# Side-chain replacements in a nanobody against a Bacillota DUF2442 domain-containing protein

A lone histidine, the only one in the target sequence, sits on a β-strand among leucines and charged side chains. This patch and its neighboring loops form the site addressed here on a DUF2442 domain-containing protein from Bacillota. All structures and outcomes below are computational predictions, and none is an experimental measurement.

Target sequence, possibly one domain of the protein: MKSPDIIRAKVLDDYLIHITFENGEERIFDIKPYLKYPVFKPLKDEKEFNSYKIVDGTIEWSCGADLSTDTFYIESKALKNNAIM

Starting nanobody (VHH): QVQLVESGGGSAQPGGSLRLSCAVSGSGFRLLIAGWFRQAPGKQRELVARIFTGDGETNYADSVKGRFTISRDNGWNTVYLQSNSLKPEDSAVYYCNVLPRGLSGGALHEYWGQGTQVTVSS

The two are predicted to dock like this:
């Protein structure tokens, strides 16, 4: 039906994001493929990449970059410790 | 290749302490996340403690907050779990878990140790 909402996000090195969803799943999302788009280019700055919020179940950066919750969920990789439930 | 070897498990009395160690070996990577999970018979594997290597932020399960502490040596060659005020409910197989990132890039894969048994007498 719908992807679960994001409840926590932690940016990591190399433009990776550790994401916790409301259903308890943890996934790793790679934002690098999006850095070629103009709205996402500011994220190359470490200060901007670290300036994010969880809003309406998704991640938004202060520069205005965001993606849908579905994109974060569908394009992320599941961590095996959470996938078998 | 990343290899993990847990040690430090064993038997304890209620209120006792154990220090678990996870030796991390291999080359060509650095860790992004390290942590400890546990699994009791008939139950799902659960997070106990996690540390993010970039800034040292930690997460703990509510059931162990204030009693368990995750730590590491300076080189991330060993990850520790100091387990104090042990309860019978803490009995489980404890697994070390890491998420490495290859220095040359590549796919992300979690690695798991083989587990070390912790038994707290009732």
């Amino acid at each position: 039906m719908k992807s679960p909402d994001i409840i926590r996000a932690k940016v990591l090195d190399d433009y990776l994001i550790h994401i916790t969803f409301e259903n308890g799943e943890e996934r790793i999302f790679d934002i690098k493929p999006y850095l070629k788009y103009p709205v996402f280019k500011p994220l190359k700055d470490e200060k901007e990449f670290n300036s994010y919020k969880i809003v309406d179940g998704t991640i938004e950066w202060s520069c205005g970059a965001d993606l849908s919750t579905d994109t974060f969920y569908i394009e992320s990789k599941a961590l095996k410790n959470n996938a078998i439930m | 290749q990343v290899q993990l070897v847990e040690s430090g498990g064993g038997s304890a009395q209620p209120g006792g302490s154990l220090r678990l160690s996870c030796a991390v070996s291999g080359s060509g990577f650095r860790l992004l996340i390290a942590g400890w999970f546990r699994q009791a018979p008939g139950k799902q594997r659960e997070l106990v403690a996690r540390i993010f290597t970039g800034d040292g932020e930690t997460n703990y399960a509510d059931s162990v907050k204030g009693r368990f502490t995750i730590s590491r040596d300076n080189g991330w060659n060993t990850v520790y779990l100091q387990s104090n005020s042990l309860k019978p409910e803490d009995s489980a197989v404890y697994y070390c878990n890491v998420l490495p990132r290859g220095l040359s890039g590549g796919a992300l894969h979690e690695y798991w140790g083989q587990g070390t048994q912790v038994t707290v007498s009732s």

Residues are numbered sequentially along each chain, without an antibody numbering scheme. Every replacement is in the nanobody, and each trial is built on and compared with the running best, initially the starting design.

## Trial 1. R101K

R101, in CDR3, lies against target D14 and forms a salt bridge with it. Lysine is predicted to be neutral here, and the starting design is retained. K101 still rests on D14 but lacks the salt bridge, which suggests that this ion pair contributes little.

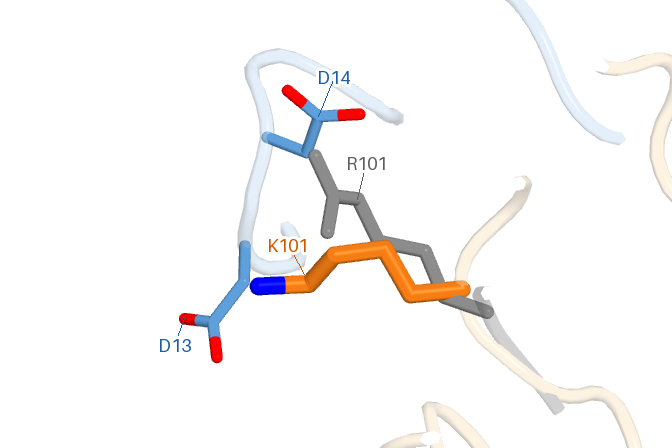
R101K near target D13 and D14, with the old side chain in gray, the new one in orange and target residues in blue. These views use one predicted model apiece and draw its polar contacts as dashes; a bond that most other predictions lack is treated as absent in the text.

## Trial 2. F52Q and L108V

F52, in CDR2, covers target K10, L12 and H18, while L108, in CDR3, contacts target L16 and I28. Predicted binding is greatly reduced, and the pair is discarded. The variant has no reliable placement on the target. Both replacements remove nonpolar surface, a plausible cause, but their effects cannot be separated.

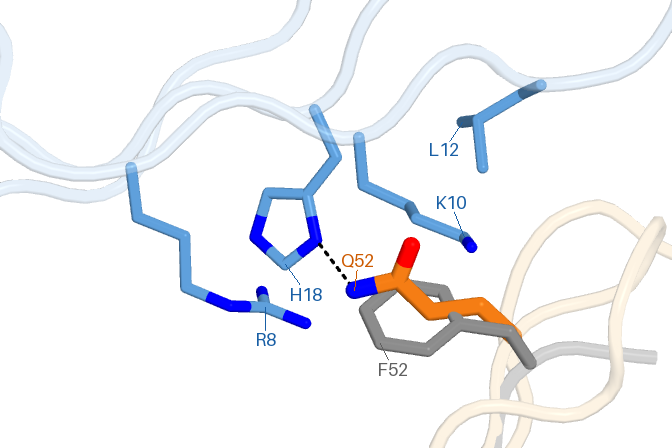
F52Q with target R8, K10, L12 and H18.

## Trial 3. I33L and R101Y

I33, in CDR1, rests on target H18, and R101 pairs with target D14. Predicted binding is essentially unchanged, so neither replacement is kept. L33 only grazes H18. Y101 hydrogen-bonds to target D13 and lies against D13, D14 and L16, and nanobody L32 also reaches L16. These gains may offset the losses, or neither may matter much.

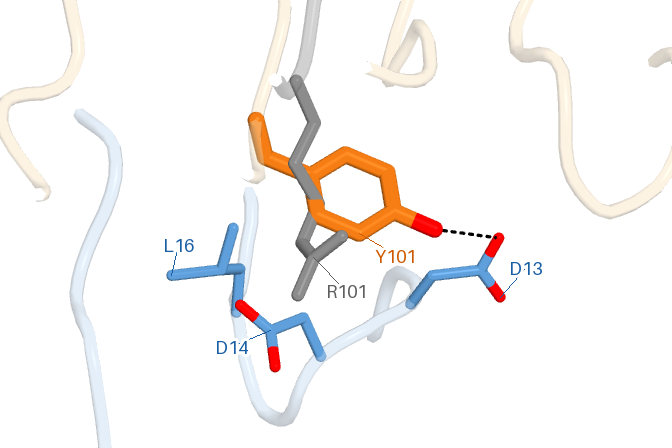
R101Y with target D13, D14 and L16.

## Trial 4. R30K and F52L

R30, in CDR1, forms a salt bridge with target D13, and F52 sits over target K10, L12 and H18. Predicted affinity decreases sharply, and the starting design stands. No dependable complex emerges. Position 52 has again lost its ring, hinting that hydrophobicity alone is insufficient there, although R30K could share responsibility.

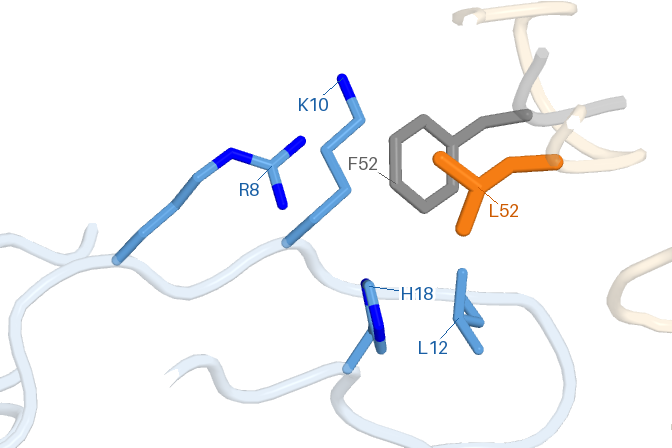
F52L with target R8, K10, L12 and H18.

## Trial 5. R50L

R50, in CDR2, makes a salt bridge with target E26. Its replacement is predicted to be strongly deleterious and is rejected. The position of the nanobody on the target becomes uncertain. Leucine is shorter and uncharged, so the likely cost is leaving the E26 carboxylate without its partner.

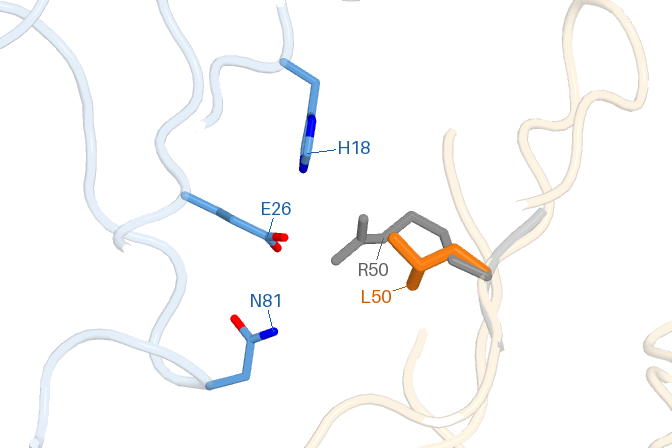
R50L laid onto the earlier design's pose, with target H18, E26 and N81.

## Trial 6. F52Y

The ring of F52 contacts target L12 and H18 and the side chain of K10. Tyrosine is predicted to strengthen binding, and this variant becomes the running best. Y52 preserves that packing and adds a hydrogen bond to H18, against which nanobody R50 now also rests. The hydroxyl probably supplies a polar partner for the histidine without sacrificing the ring's fit.

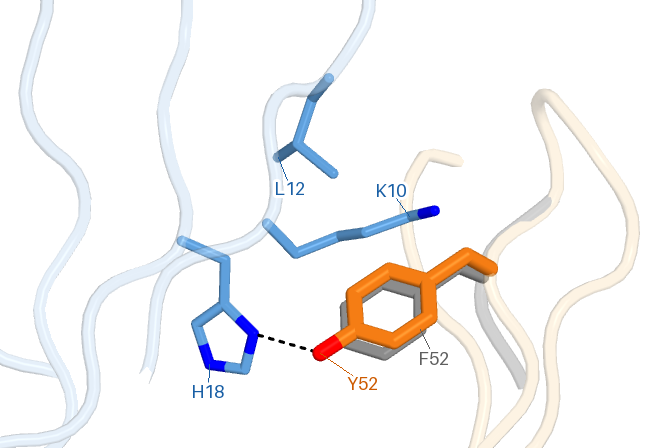
F52Y with target K10, L12 and H18.

## Trial 7. L99P

L99, in CDR3, makes a hydrophobic contact with target I28. With proline, predicted binding falls steeply, and the running best is unaltered. No well-defined binding arrangement is found. Proline shortens the side chain, removes the backbone NH and restricts the backbone, so either lost packing or a distorted CDR3 could be responsible.

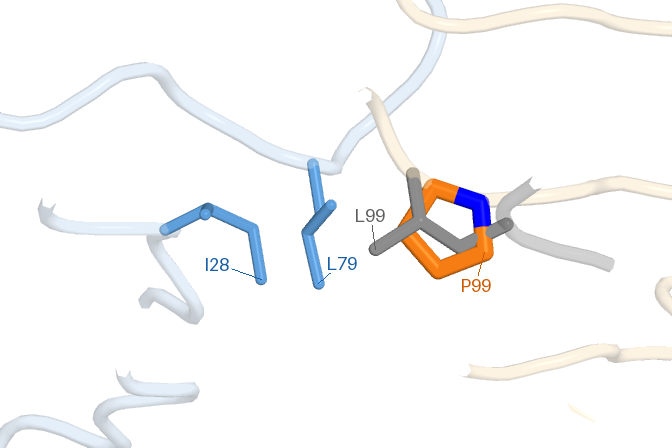
L99P with target I28 and L79.

## Trial 8. R50Y and L108Q

R50 lies against target H18 and pairs with E26, while L108 contacts target L16 and I28. The combination is predicted to weaken binding substantially and is dropped. Y50 stays on H18 and hydrogen-bonds to target R8, but the salt bridge is gone. Q108 leaves the hydrophobic patch and merely brushes target K77. Either loss could account for the result.

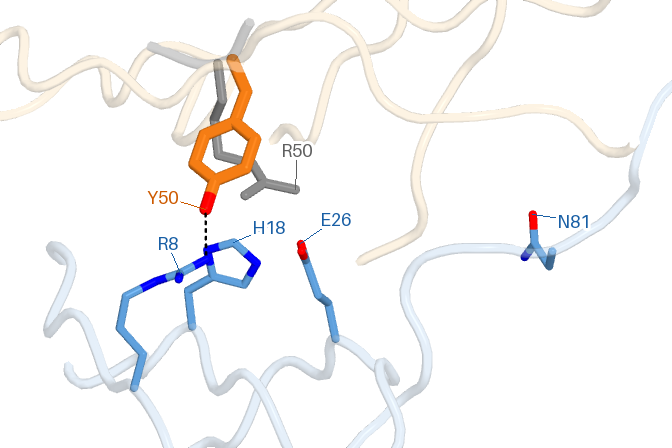
R50Y with target R8, H18, E26 and N81.

## Trial 9. I33L and E57N

In the running best, I33 touches target L12 and H18, and E57, in CDR2, lies along target K10 in a salt bridge. Predicted affinity decreases, and the pair is not adopted. L33 retains only H18, and N57 touches K10 without the ion pair, while nanobody E110 gains a hydrogen bond to the target N81 backbone. Because I33L appeared in a neutral pair in trial 3, the lost charge is the likelier cause, though it is not isolated.

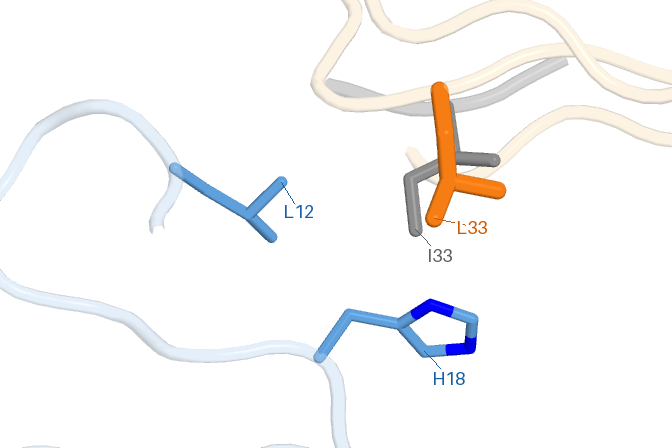
I33L with target L12 and H18.

## Trial 10. E110S

E110, in CDR3, rests on target L79 and K80 and hydrogen-bonds to the K80 backbone. Serine is predicted to be deleterious, so glutamate stays. S110 contacts only L79, and the nanobody shifts on the target. A small, uncharged side chain seems less able than a carboxylate to hold this loop.

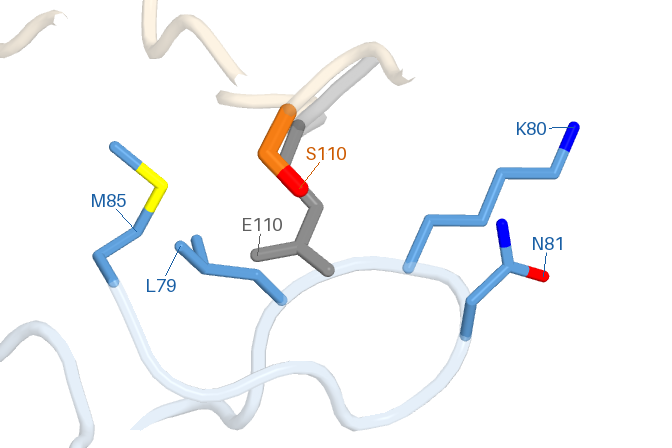
E110S with target L79, K80, N81 and M85.

## Trial 11. R50Y

R50, which contacts target H18 and pairs with E26, is now changed to tyrosine alone. Predicted binding is markedly reduced, and arginine is retained. Y50 touches H18 and hydrogen-bonds to E26, but the nanobody moves and its framework residue W112 loses target N81. A neutral hydrogen bond apparently cannot stand in for the salt bridge. R50Y alone could therefore explain trial 8, leaving the effect of L108Q unresolved.

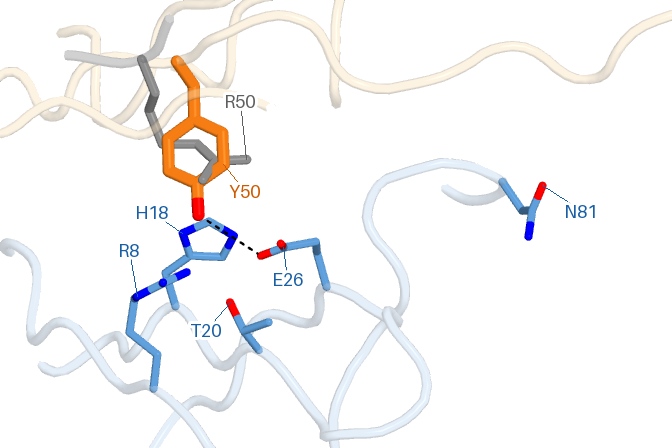
R50Y with target R8, H18, T20, E26 and N81.

## Trial 12. Y52W and E110L

Y52 covers target K10, L12 and H18 and hydrogen-bonds to H18, while E110 engages target L79 and K80. Together the replacements are predicted to weaken binding, and both are discarded. W52 keeps a hydrogen bond to H18 but packs against R8 and K10, away from L12. L110 touches L79 and bonds to K80 through its own backbone, and nanobody L108 loses target L16. An oversized ring, the missing carboxylate or both may be responsible.

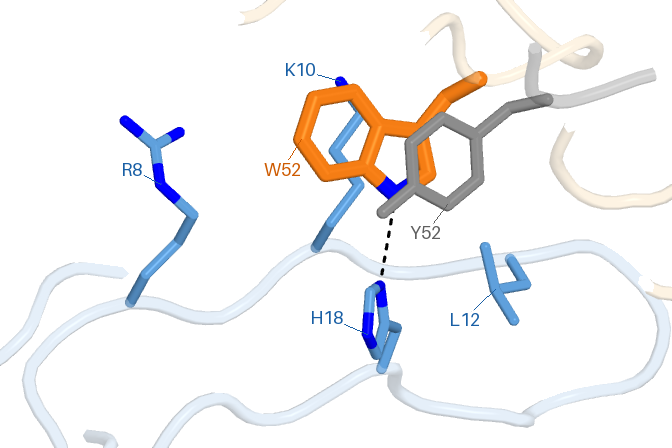
Y52W with target R8, K10, L12 and H18.

## Trial 13. G54R

G54, in CDR2, makes no persistent contact with the target. Predicted affinity increases with arginine, which is carried into the running best. R54 extends along target V11, L12 and D13, forms salt bridges with D13 and E46, and hydrogen-bonds to N50. Its length and positive charge appear to recruit a previously unused helical region, outweighing the loss of packing between nanobody E110 and target K80.

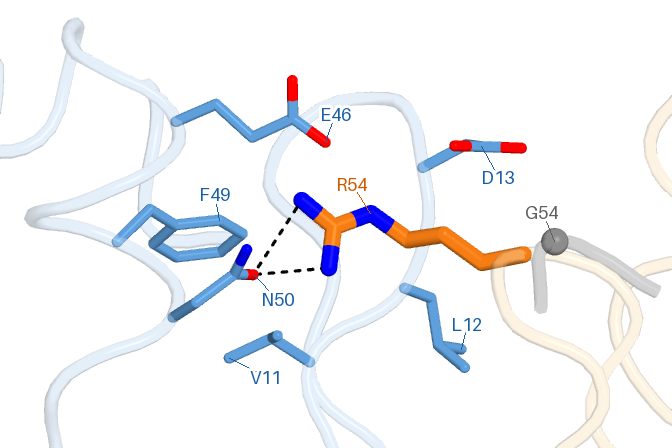
G54R with target V11, L12, D13, E46, F49 and N50.

## Trial 14. E57R and R101Y

E57 pairs with target K10, and R101 pairs with target D14 while lying near the like-charged target K32. This combination is predicted to be highly deleterious and is set aside. The variant cannot be placed with confidence. R101Y was tolerated alongside I33L, so suspicion falls on E57R, which would put a positive charge beside K10, but this trial does not isolate it.

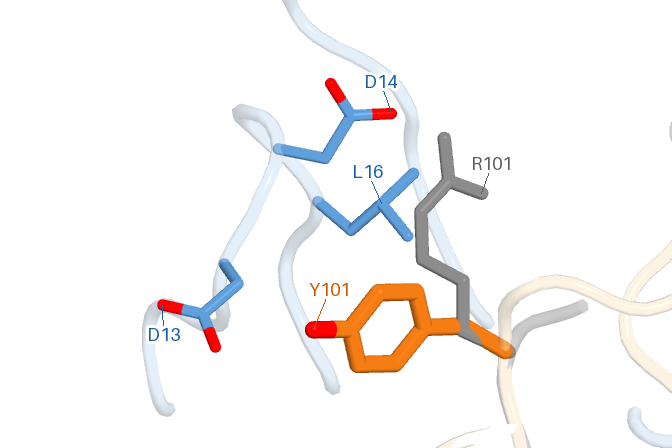
R101Y laid onto the earlier design's pose, with target D13, D14 and L16.

## Trial 15. R54T

R54 runs along target V11 to D13 and reaches E46 and N50. Threonine reduces predicted binding, and the running best keeps arginine. T54 touches only L12 and D13, the complex shifts, and nanobody H109 loses target K80. New hydrogen bonds from Y52 to target R8 and from E110 to the K80 backbone apparently do not compensate for the lost reach and charge.

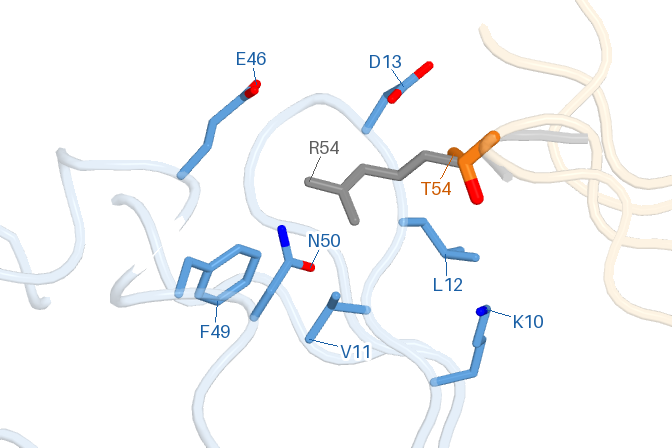
R54T with target K10, V11, L12, D13, E46, F49 and N50.

## Trial 16. Y52T and R54S

Y52 packs over target K10, L12 and H18, and R54 links target D13 with E46 and N50. A large decrease in affinity is predicted, and neither replacement is kept. T52 contacts only K10, and S54 scarcely reaches D13. Both seem too short for the surfaces they face, although their separate costs are unknown.

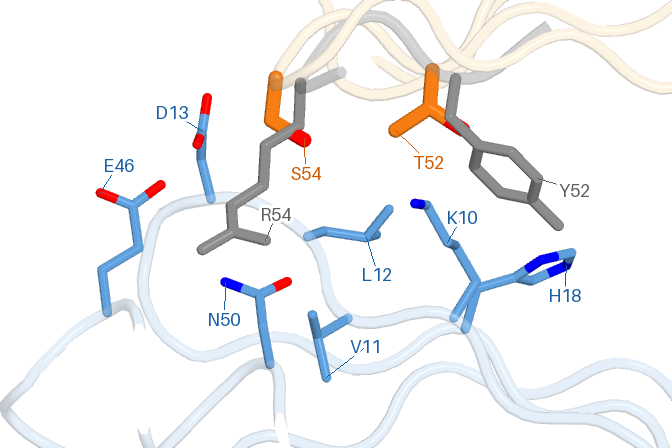
Y52T and R54S with target K10, V11, L12, D13, H18, E46 and N50.

## Trial 17. T58K and E110D

T58, in CDR2, has no stable target contact. E110 now touches target L79, bonds to K80 backbone to backbone, and lies near the like-charged target E26. Predicted binding is improved, and both replacements enter the running best. D110 keeps L79, hydrogen-bonds to the K80 backbone and no longer crowds E26. K58 makes no lasting contact. The shorter acid may hold the loop with less repulsion, but an indirect contribution from K58 cannot be excluded.

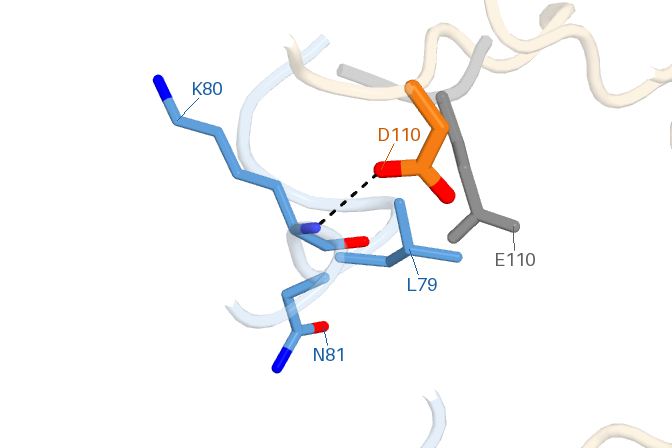
E110D with target L79, K80 and N81.

## Trial 18. Y52F and R54G

Y52 packs on and hydrogen-bonds to target H18, and R54 engages target D13, E46 and N50. Restoring the starting residues is predicted to weaken binding greatly, so the running best is retained. F52 keeps the ring contacts without the hydrogen bond, and G54 has no steady partner. Nanobody R50 also loses H18, while L108 regains target I28. The result agrees with the separate gains in trials 6 and 13.

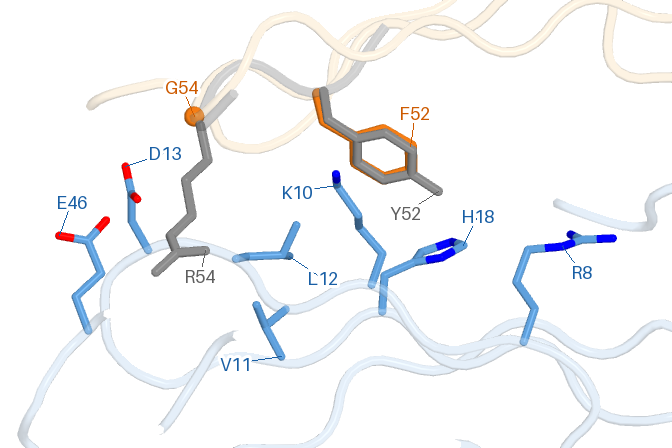
Y52F and R54G with target R8, K10, V11, L12, D13, H18 and E46.

## Final design

The best design overall comes from trial 17 and carries F52Y, G54R, T58K and E110D. Its interface is modelled with confidence, and its predicted binding is much improved over the start.

Final sequence: QVQLVESGGGSAQPGGSLRLSCAVSGSGFRLLIAGWFRQAPGKQRELVARIYTRDGEKNYADSVKGRFTISRDNGWNTVYLQSNSLKPEDSAVYYCNVLPRGLSGGALHDYWGQGTQVTVSS

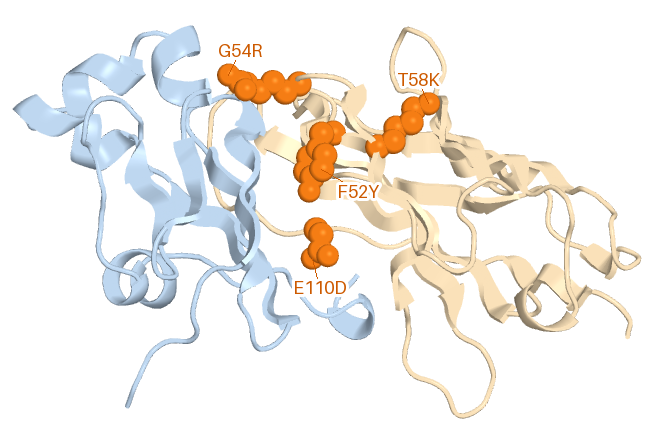
The final complex, with the target in pale blue, the nanobody in pale orange and side chains that differ from the start as orange spheres.

## What the predictions favor at this site

The best-supported preferences lie in CDR2. The predictions favor tyrosine at nanobody position 52, covering target K10, L12 and H18 and hydrogen-bonding to the histidine. They also favor long, positive side chains on either side: R50 for target E26, and R54 for target D13, E46 and N50. Acidic D55 and E57 complement target K10, although the evidence for E57 comes from paired replacements and D55 is untested.

Around this center, nanobody L32 and I33 meet target L12, L99 meets I28, and L108 meets L16, while R30 pairs with target D13. The target loop from L79 to N81 appears to suit an acid at nanobody position 110, with aspartate favored in combination with K58, and is flanked by nanobody H109 and W112. Position 101 seems comparatively tolerant.

The predictions argue against leucine or tyrosine at 50, short side chains at 54, proline at 99 and serine at 110. On the less direct evidence of paired replacements, they also discourage nonaromatic residues or tryptophan at 52, and removal or reversal of the negative charge at 57.